The chemical problem at this site on RimM, a ribosome maturation factor from Actinomycetota, is that its hydrophobic patches and exposed backbone lie among many Asp and Glu side chains. A binder has to cover the former while accommodating all that negative charge. Every structure and binding outcome below is computed, and none has been measured.

Target sequence: MQLVVARIGRAHGLRGEVTVEVRTDEPELRLGPGAVLTTEPASTGPLTIETGRVHSGRLLLRFAGVTDRTGADALRNTLLIAEIDPEELPDGDDEYYDHQLMDLDVVTEDGTEIGRITEISHLPSQDLFIVERPDGTEVMIPFVEEIVVEIDLQEQKAVIAPPPGLIDDRADVASDRDEP

Starting minibinder, 67 residues: QERERARFPGVGELLAPILPEDPADRRRFAAALRRFRRERPGATPRELQFFRAFLALVEIYLRLEER

Predicted starting complex, target first:
């Protein structure tokens, strides 16, 4: 998949360095020496990063073959695009990128199909799956290890162990007939 | 352009800082939530789902606490 990781800013100095507006939360990985990036416009790239350094709190990059200010000026406003493996995971074992979780089929441990993830809600204290059922209604699944048992990206499934009352009024609905 | 990421912590670490410190107060809080669930007229579908999600987390926390 393609992600915009930076936008090239102004030339810095006379030797081909540019400032960049960083647009990735992983700049050491995406914008390090040796990174090969495609560009928008596509005809400008691909560009290979030769060096990077921080100057006055700003990231400066220099690209292979761009050795003077004229070359650096020509790159202004170019978008740097990384090609990344969609199956690549974040650093943490208990983390996933939102795009990896979108459209997963949500099933219970016993195989009951619940629905499909249509939205990830990022709240200050927790993340929630928004799952659309076949009838068009929604349920919210807390993204916690006691409920989300497994994320299987190969099978495109999220396996959950929902407690009673989470995905329906099962406990309440079963009791409603007997309740006063 | 930043890639959003989701993390799934354990319920214990998630809820410990926000629940009452006294175990008896935590149980009373859960009991109040169960009663409120049954008596919520006029809740929107999303409000109902958010409440169910939160109550589920509290219920899990109490089960883990009993260990």
């Amino acid at each position: 998949m393609q992600l915009v990781v930076a936008r090239i800013g102004r030339a810095h100095g006379l030797r081909g360095e540019v400032t960049v507006e960083v647009r990735t939360d992983e700049p050491e990985l995406r914008l390090g020496p040796g990174a090969v990036l495609t560009t928008e416009p596509a005809s400008t790239g691909p560009l290979t990063i030769e060096t990077g350094r921080v100057h006055s709190g700003r990231l400066l990059l220099r690209f292979a073959g761009v050795t003077d200010r004229t070359g650096a000026d020509a790159l202004r406003n170019t978008l740097l695009i990384a090609e990344i493996d969609p199956e690549e995971l974040p650093d943490g074992d208990d983390e996933y990128y939102d795009h990896q979780l979108m459209d997963l089929d949500v099933v219970t441990e016993d195989g009951t199909e619940i629905g499909r993830i249509t939205e990830i809600s990022h709240l200050p204290s927790q993340d929630l799956f928004i799952v659309e059922r076949p009838d068009g209604t929604e349920v919210m699944i807390p993204f916690v290890e006691e409920i989300v048992v497994e994320i299987d990206l190969q099978e495109q499934k999220a396996v959950i162990a929902p407690p009673p009352g989470l995905i329906d009024d099962r406990a309440d609905v079963a009791s409603d007939r007997d309740e006063p | 352009q930043e890639r959003e990421r989701a993390r799934f912590p354990g319920v214990g670490e998630l809820l410990a800082p926000i629940l009452p410190e006294d175990p008896a107060d935590r149980r009373r809080f859960a009991a109040a939530l169960r009663r409120f669930r049954r008596e919520r007229p006029g809740a929107t579908p999303r409000e109902l789902q958010f409440f169910r999600a939160f109550l589920a987390l509290v219920e899990i926390y109490l089960r883990l606490e009993e260990r």

The binder's N-terminal segment, including a short strand, pairs with the target's backbone around Asp94 to Asp98. Its first helix begins beside target Val144 and Glu146, and its third lies across target Met140, Pro142 and Ile147. Each mutant changes one binder residue in the working design, meaning the best design so far.

## p.Val11Leu

The p.Val11Leu mutant is predicted to bind far less tightly than the working design. Val11, in the first helix, rests against target Val144 and Glu146 and hydrogen bonds to Glu146 through its backbone. With leucine, the model cannot place the binder reliably, so there are no new contacts to interpret. The longer side chain may simply not fit.

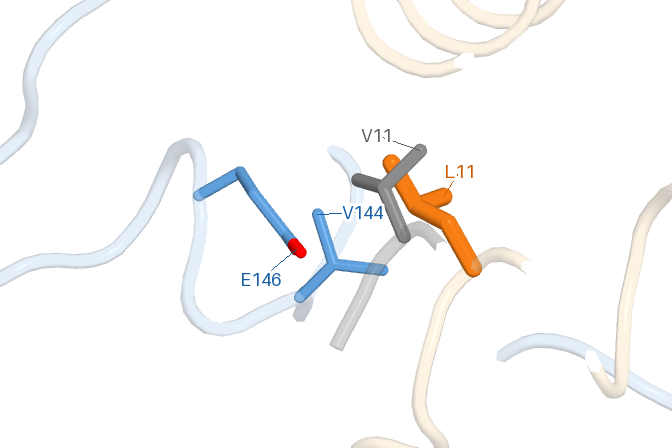
The p.Val11Leu site beside target Val144 and Glu146, with the old side chain gray, the new one orange and target residues blue. Each close-up shows one of several predicted models, with close polar atoms joined by dashes; only those that persist from model to model count as bonds in the text.

## p.Val11Arg

With p.Val11Arg in place, the binder is predicted to underperform the working design. Arginine might seem a natural partner for target Glu146, but it finds no consistent contact. The binder also loses the backbone hydrogen bond from Pro9 to target Glu145 and the salt bridge from Arg7 to target Asp94, suggesting that the neighboring segment is dislodged.

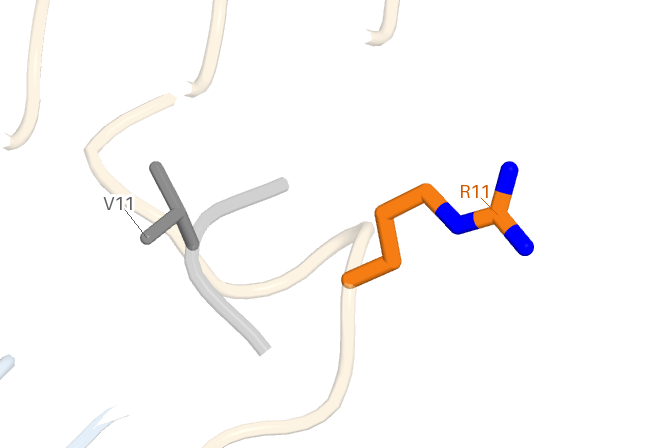
The p.Val11Arg site, with the old binder overlaid on the new pose and no target residue near enough to draw.

## p.Leu14Trp

In the modelled complex, p.Leu14Trp binds less favorably than the working design. Leu14, also in the first helix, touches target Gln126. Tryptophan lies against both Ser125 and Gln126 and hydrogen bonds to each. These added contacts do not explain the decline, though fitting a bulky ring against a polar loop may carry a cost.

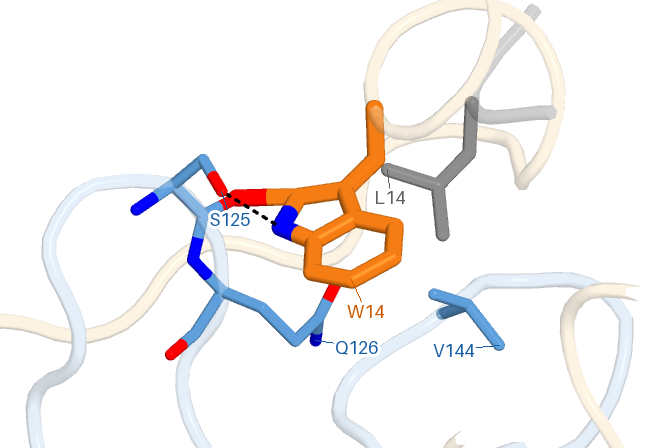
The p.Leu14Trp site with target Ser125, Gln126 and Val144.

## p.Val11Ser

Predicted binding places p.Val11Ser below the working design. Serine keeps the backbone hydrogen bond to target Glu146 and adds another, but gives up valine's nonpolar contact with Val144 and Glu146. The new polar bond apparently cannot replace that packing.

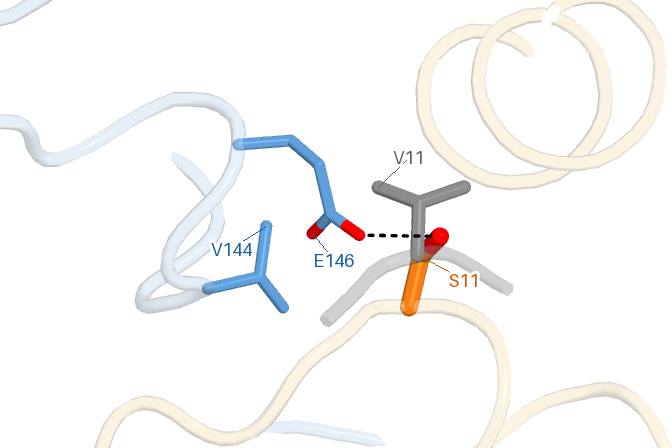
The p.Val11Ser site with target Val144 and Glu146.

## p.Gln1Leu

The p.Gln1Leu mutant is expected to bind about as tightly as the working design, which stays unchanged. The terminal glutamine only grazes target Val4 and Arg23, and leucine only grazes Arg23. A hydrophobic side chain probably has little to bury here.

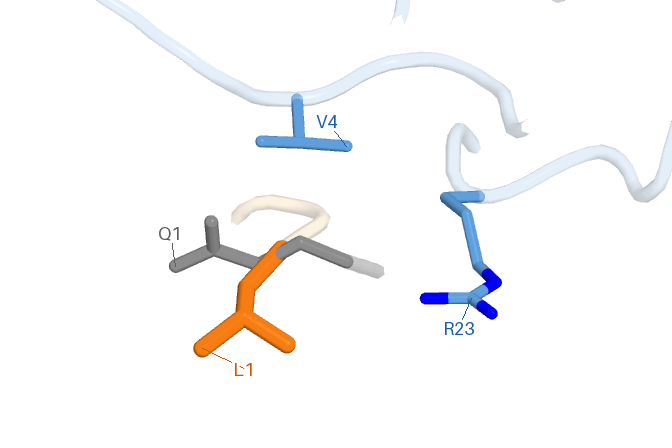
The p.Gln1Leu site with target Val4 and Arg23.

## p.Ile60Val

With p.Ile60Val, the binder is predicted to outperform the working design, and the mutation is carried forward. Ile60, in the third helix, sits against target Glu146 and Ile147. Valine keeps both contacts and also meets Pro163. Losing one carbon may let the helix settle more comfortably while keeping a branched, nonpolar side chain in place.

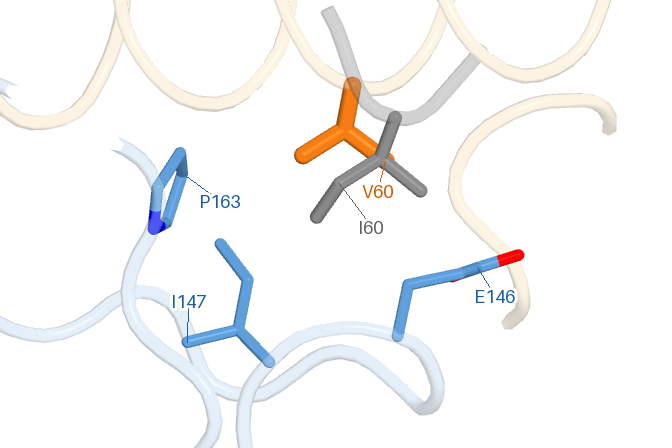
The p.Ile60Val site with target Glu146, Ile147 and Pro163.

## p.Arg7Leu

Modelled on the target, p.Arg7Leu binds less favorably than the working design, which now includes Val60. Arg7, on the strand, forms salt bridges with target Asp94 and Glu95. Leucine still touches Glu95, and its backbone hydrogen bonds to Asp127, but it cannot pair with either acid. Lost charge complementarity is the likely cost.

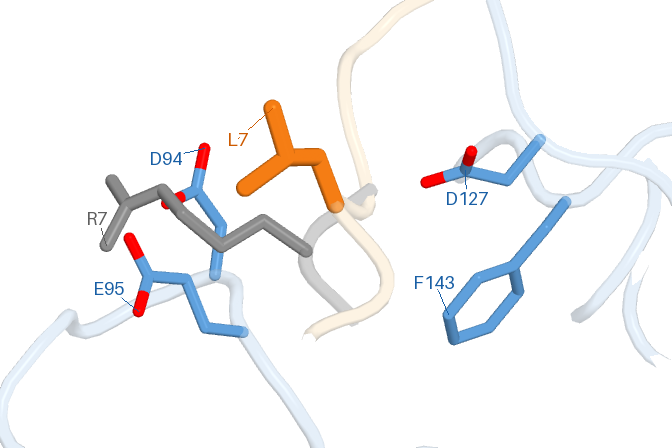
The p.Arg7Leu site with target Asp94, Glu95, Asp127 and Phe143.

## p.Phe50Leu

The prediction puts p.Phe50Leu level with the working design, so Phe50 stays. This third-helix position trades the ring's contact with target Leu123 for a leucine contact with Met140. One hydrophobic partner seems about as good as the other.

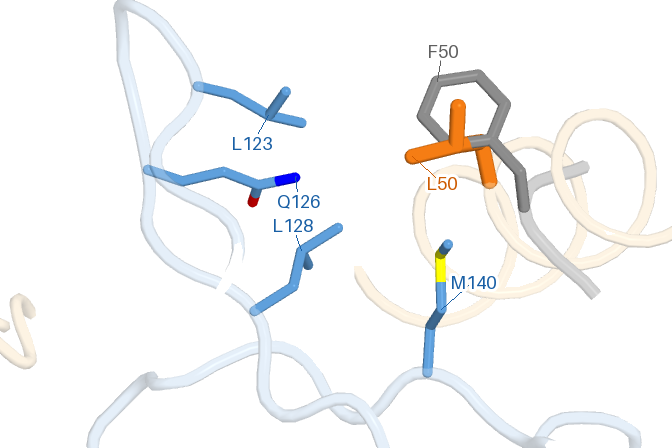
The p.Phe50Leu site with target Leu123, Gln126, Leu128 and Met140.

## p.Gln1Pro

The p.Gln1Pro mutant is predicted to bind more tightly and becomes the working design. In the preceding model, Gln1 makes a backbone hydrogen bond with target Val4, whereas proline just brushes Arg23 and Asp25. Binder Glu2 gains a hydrogen bond to target Thr24, but also approaches the like-charged Asp25 and Glu26. Proline may help by restricting the terminus, although these mixed contacts do not settle the reason.

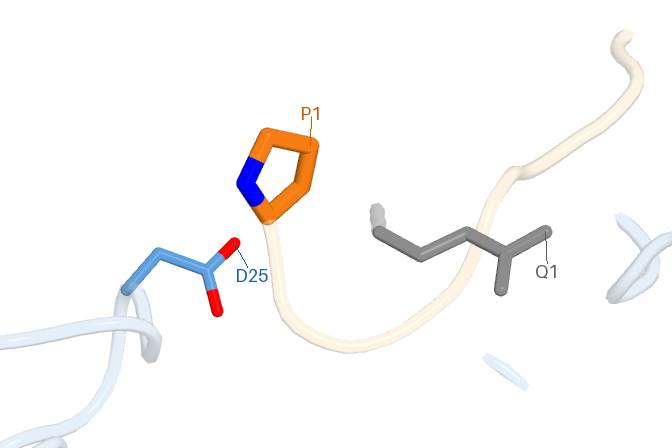
The p.Gln1Pro site near target Asp25, with the old binder overlaid on the new pose.

## p.Arg3Phe

With p.Arg3Phe in place, predicted binding falls short of the working design. Arg3, in the N-terminal loop, lies along target Leu3, Tyr97 and His99, hydrogen bonds to Tyr97 and forms a salt bridge with Glu88. Phenylalanine keeps the packing, adds Met1 and Ile84, and removes a positive charge near target Arg30. However, both polar bonds go, as do salt bridges from binder Glu2 and Arg5. The site seems to value a charged tip on a long nonpolar stem.

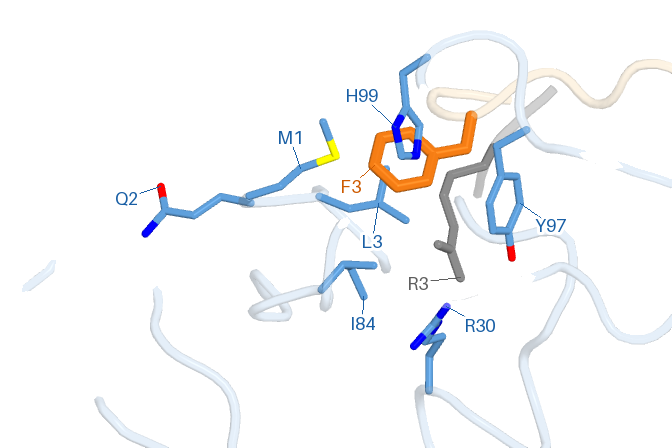
The p.Arg3Phe site with target Met1, Leu3, Arg30, Ile84, Tyr97 and His99.

## p.Gly10Asn

In the computed complex, p.Gly10Asn binds about as favorably as the working design and is not kept. In this loop before the first helix, glycine and asparagine alike only skim target Glu145 and Glu146. The amide appears to be accommodated without finding a useful partner.

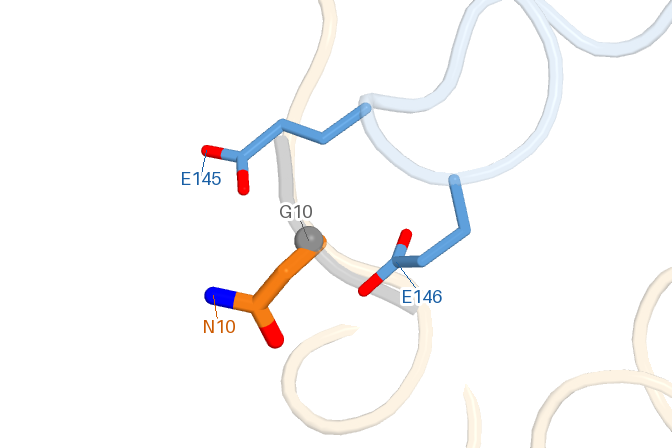
The p.Gly10Asn site with target Glu145 and Glu146.

## p.Arg7Met

Predicted affinity puts p.Arg7Met below the working design. Methionine preserves the contact with target Glu95 and the backbone hydrogen bond to Asp127, but loses the salt bridge to Asp94. Since it resembles arginine in shape more than leucine does, missing charge is the simplest explanation for both results.

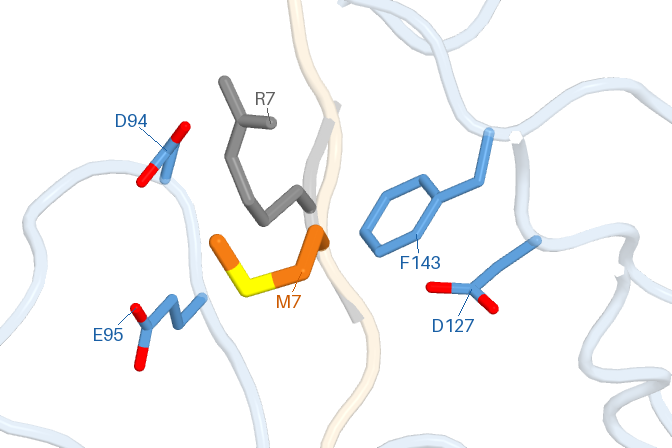
The p.Arg7Met site with target Asp94, Glu95, Asp127 and Phe143.

## p.Ala6Ile

The p.Ala6Ile mutant is expected to bind less tightly than the working design. Ala6, on the strand, pairs with the backbone of target Tyr96 and tucks against Asp127 and Phe143. Isoleucine keeps all this and reaches Asp98 and Leu101. Meanwhile binder Arg3 swaps target Glu88 for Glu26, and Arg5 loses its salt bridge to Asp25. The added bulk may push the strand out of its preferred position.

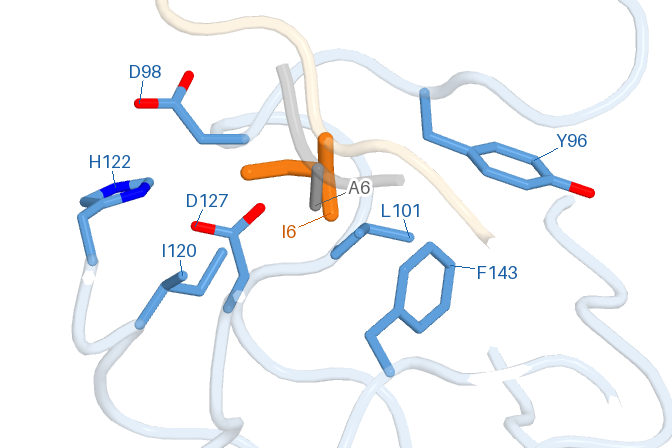
The p.Ala6Ile site with target Tyr96, Asp98, Leu101, Asp127 and Phe143.

## p.Arg63Ile

With p.Arg63Ile, the binder is predicted to match the working design, and Arg63 remains. Late in the third helix, arginine makes only glancing contact with target Pro163 and Pro164, while isoleucine has no lasting partner. This position probably contributes little to the interface.

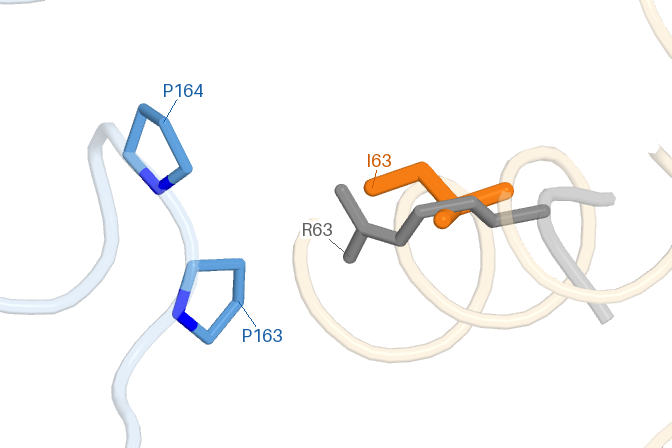
The p.Arg63Ile site with target Pro163 and Pro164.

## p.Gln49Asn

In the modelled complex, p.Gln49Asn binds about as well as the working design, so Gln49 is retained. From the third helix, glutamine touches target Val139 and Met140 and hydrogen bonds to the Met140 backbone. The shorter asparagine still touches Met140 but bonds to the Glu138 backbone instead. Either amide can apparently satisfy this stretch of target strand.

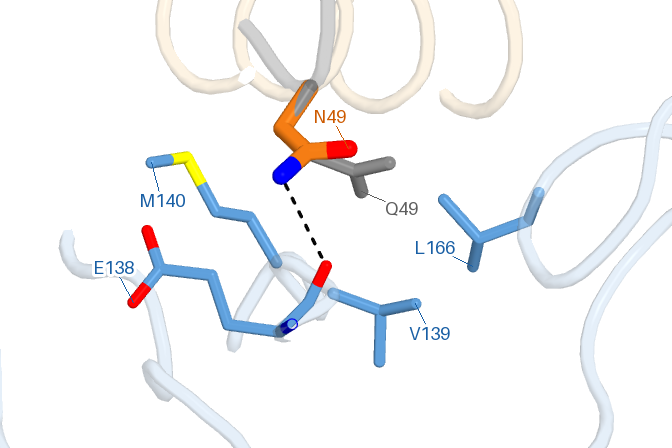
The p.Gln49Asn site with target Glu138, Val139, Met140 and Leu166.

## p.Arg5Lys

The calculation places p.Arg5Lys level with the working design, which keeps Arg5. This strand arginine lies against target Tyr97 and forms salt bridges with Asp25 and Glu95. Lysine loses both bridges, keeps Tyr97 and adds Pro90. Retaining positive charge near the acids may be enough without those particular pairings.

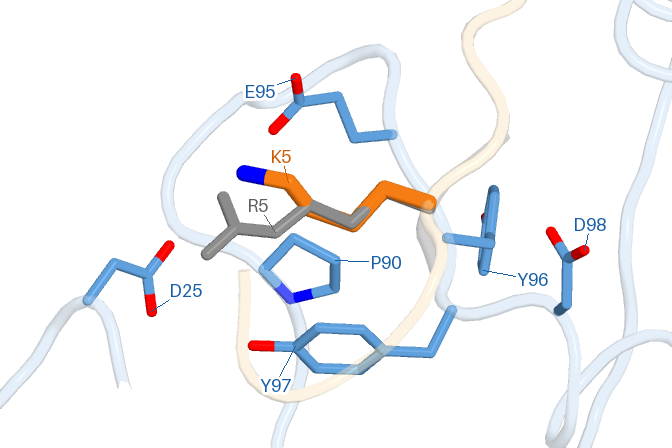
The p.Arg5Lys site with target Asp25, Pro90, Glu95 and Tyr97.

## p.Val11Asn

The p.Val11Asn mutant is predicted to bind far less tightly than the working design. Valine's packing against target Val144 and Glu146 and its backbone hydrogen bond give way to faint contact with Glu145 and Glu146. Binder Pro9 again loses its backbone bond to Glu145, and Leu14 leaves target Gln126. Taken with leucine, arginine and serine, this suggests that the position needs both valine's compact shape and its nonpolar surface.

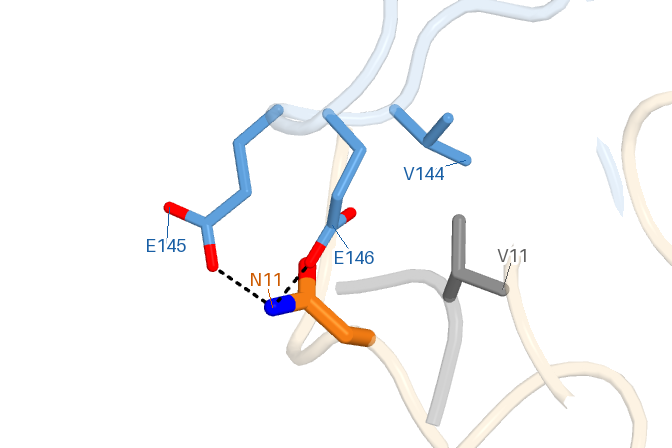
The p.Val11Asn site with target Val144, Glu145 and Glu146.

## p.Phe8Arg

With p.Phe8Arg in place, the binder is predicted to outperform the working design, and the mutation is kept. Phe8, just past the strand, shares a backbone hydrogen bond with target Asp94 and lies against Asp94, Tyr96, Phe143, Val144 and Glu145. Arginine keeps all of these except Tyr96 and adds contact with Val148. It also hydrogen bonds to the backbone of Val148 and Val149 and forms a salt bridge with Asp94, which binder Arg7 gives up. Its stem seems to replace much of the ring's packing while its tip satisfies polar groups that a ring cannot.

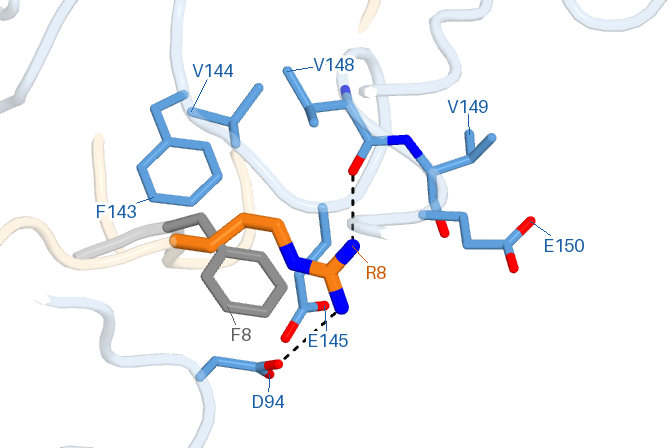
The p.Phe8Arg site with target Asp94, Phe143, Val144, Glu145, Val148 and Val149.

## What the predictions favor

The best design overall combines p.Gln1Pro, p.Phe8Arg and p.Ile60Val. It is predicted to bind far better than the starting design, and its interface is modelled with confidence.

Final sequence: PERERARRPGVGELLAPILPEDPADRRRFAAALRRFRRERPGATPRELQFFRAFLALVEVYLRLEER

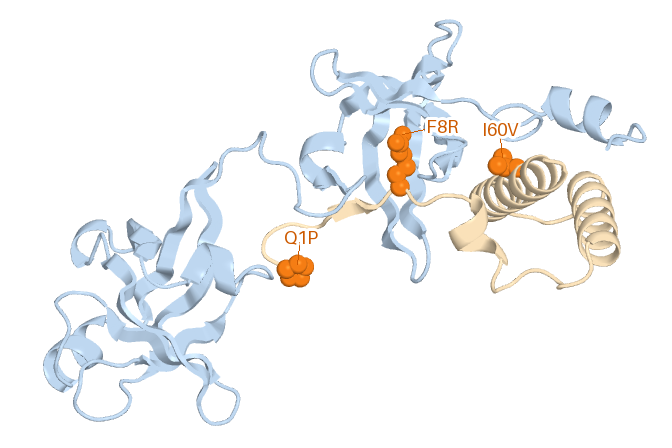
The final complex, with the target pale blue, the binder pale orange and side chains that differ from the start as orange spheres.

The predictions favor a binder whose N-terminal segment pairs with the target's backbone at Asp94, Tyr96, Asp98 and Glu145, with a small alanine at binder position 6. Around that pairing, arginines at positions 3, 7 and 8 suit the acidic surface, apparently combining packing with polar bonds. Position 5 accepts arginine or lysine, and proline is preferred at position 1.

On the helices, the models favor compact nonpolar side chains: valine at binder position 11 against target Val144 and Glu146, valine at 60 against Ile147, and leucine over tryptophan at 14. Positions 10, 49, 50 and 63 tolerate the alternatives tried. The changes to avoid are replacing Val11, adding bulk at 6 or 14, and removing the charge at 3 or 7, even when the replacement makes new contacts.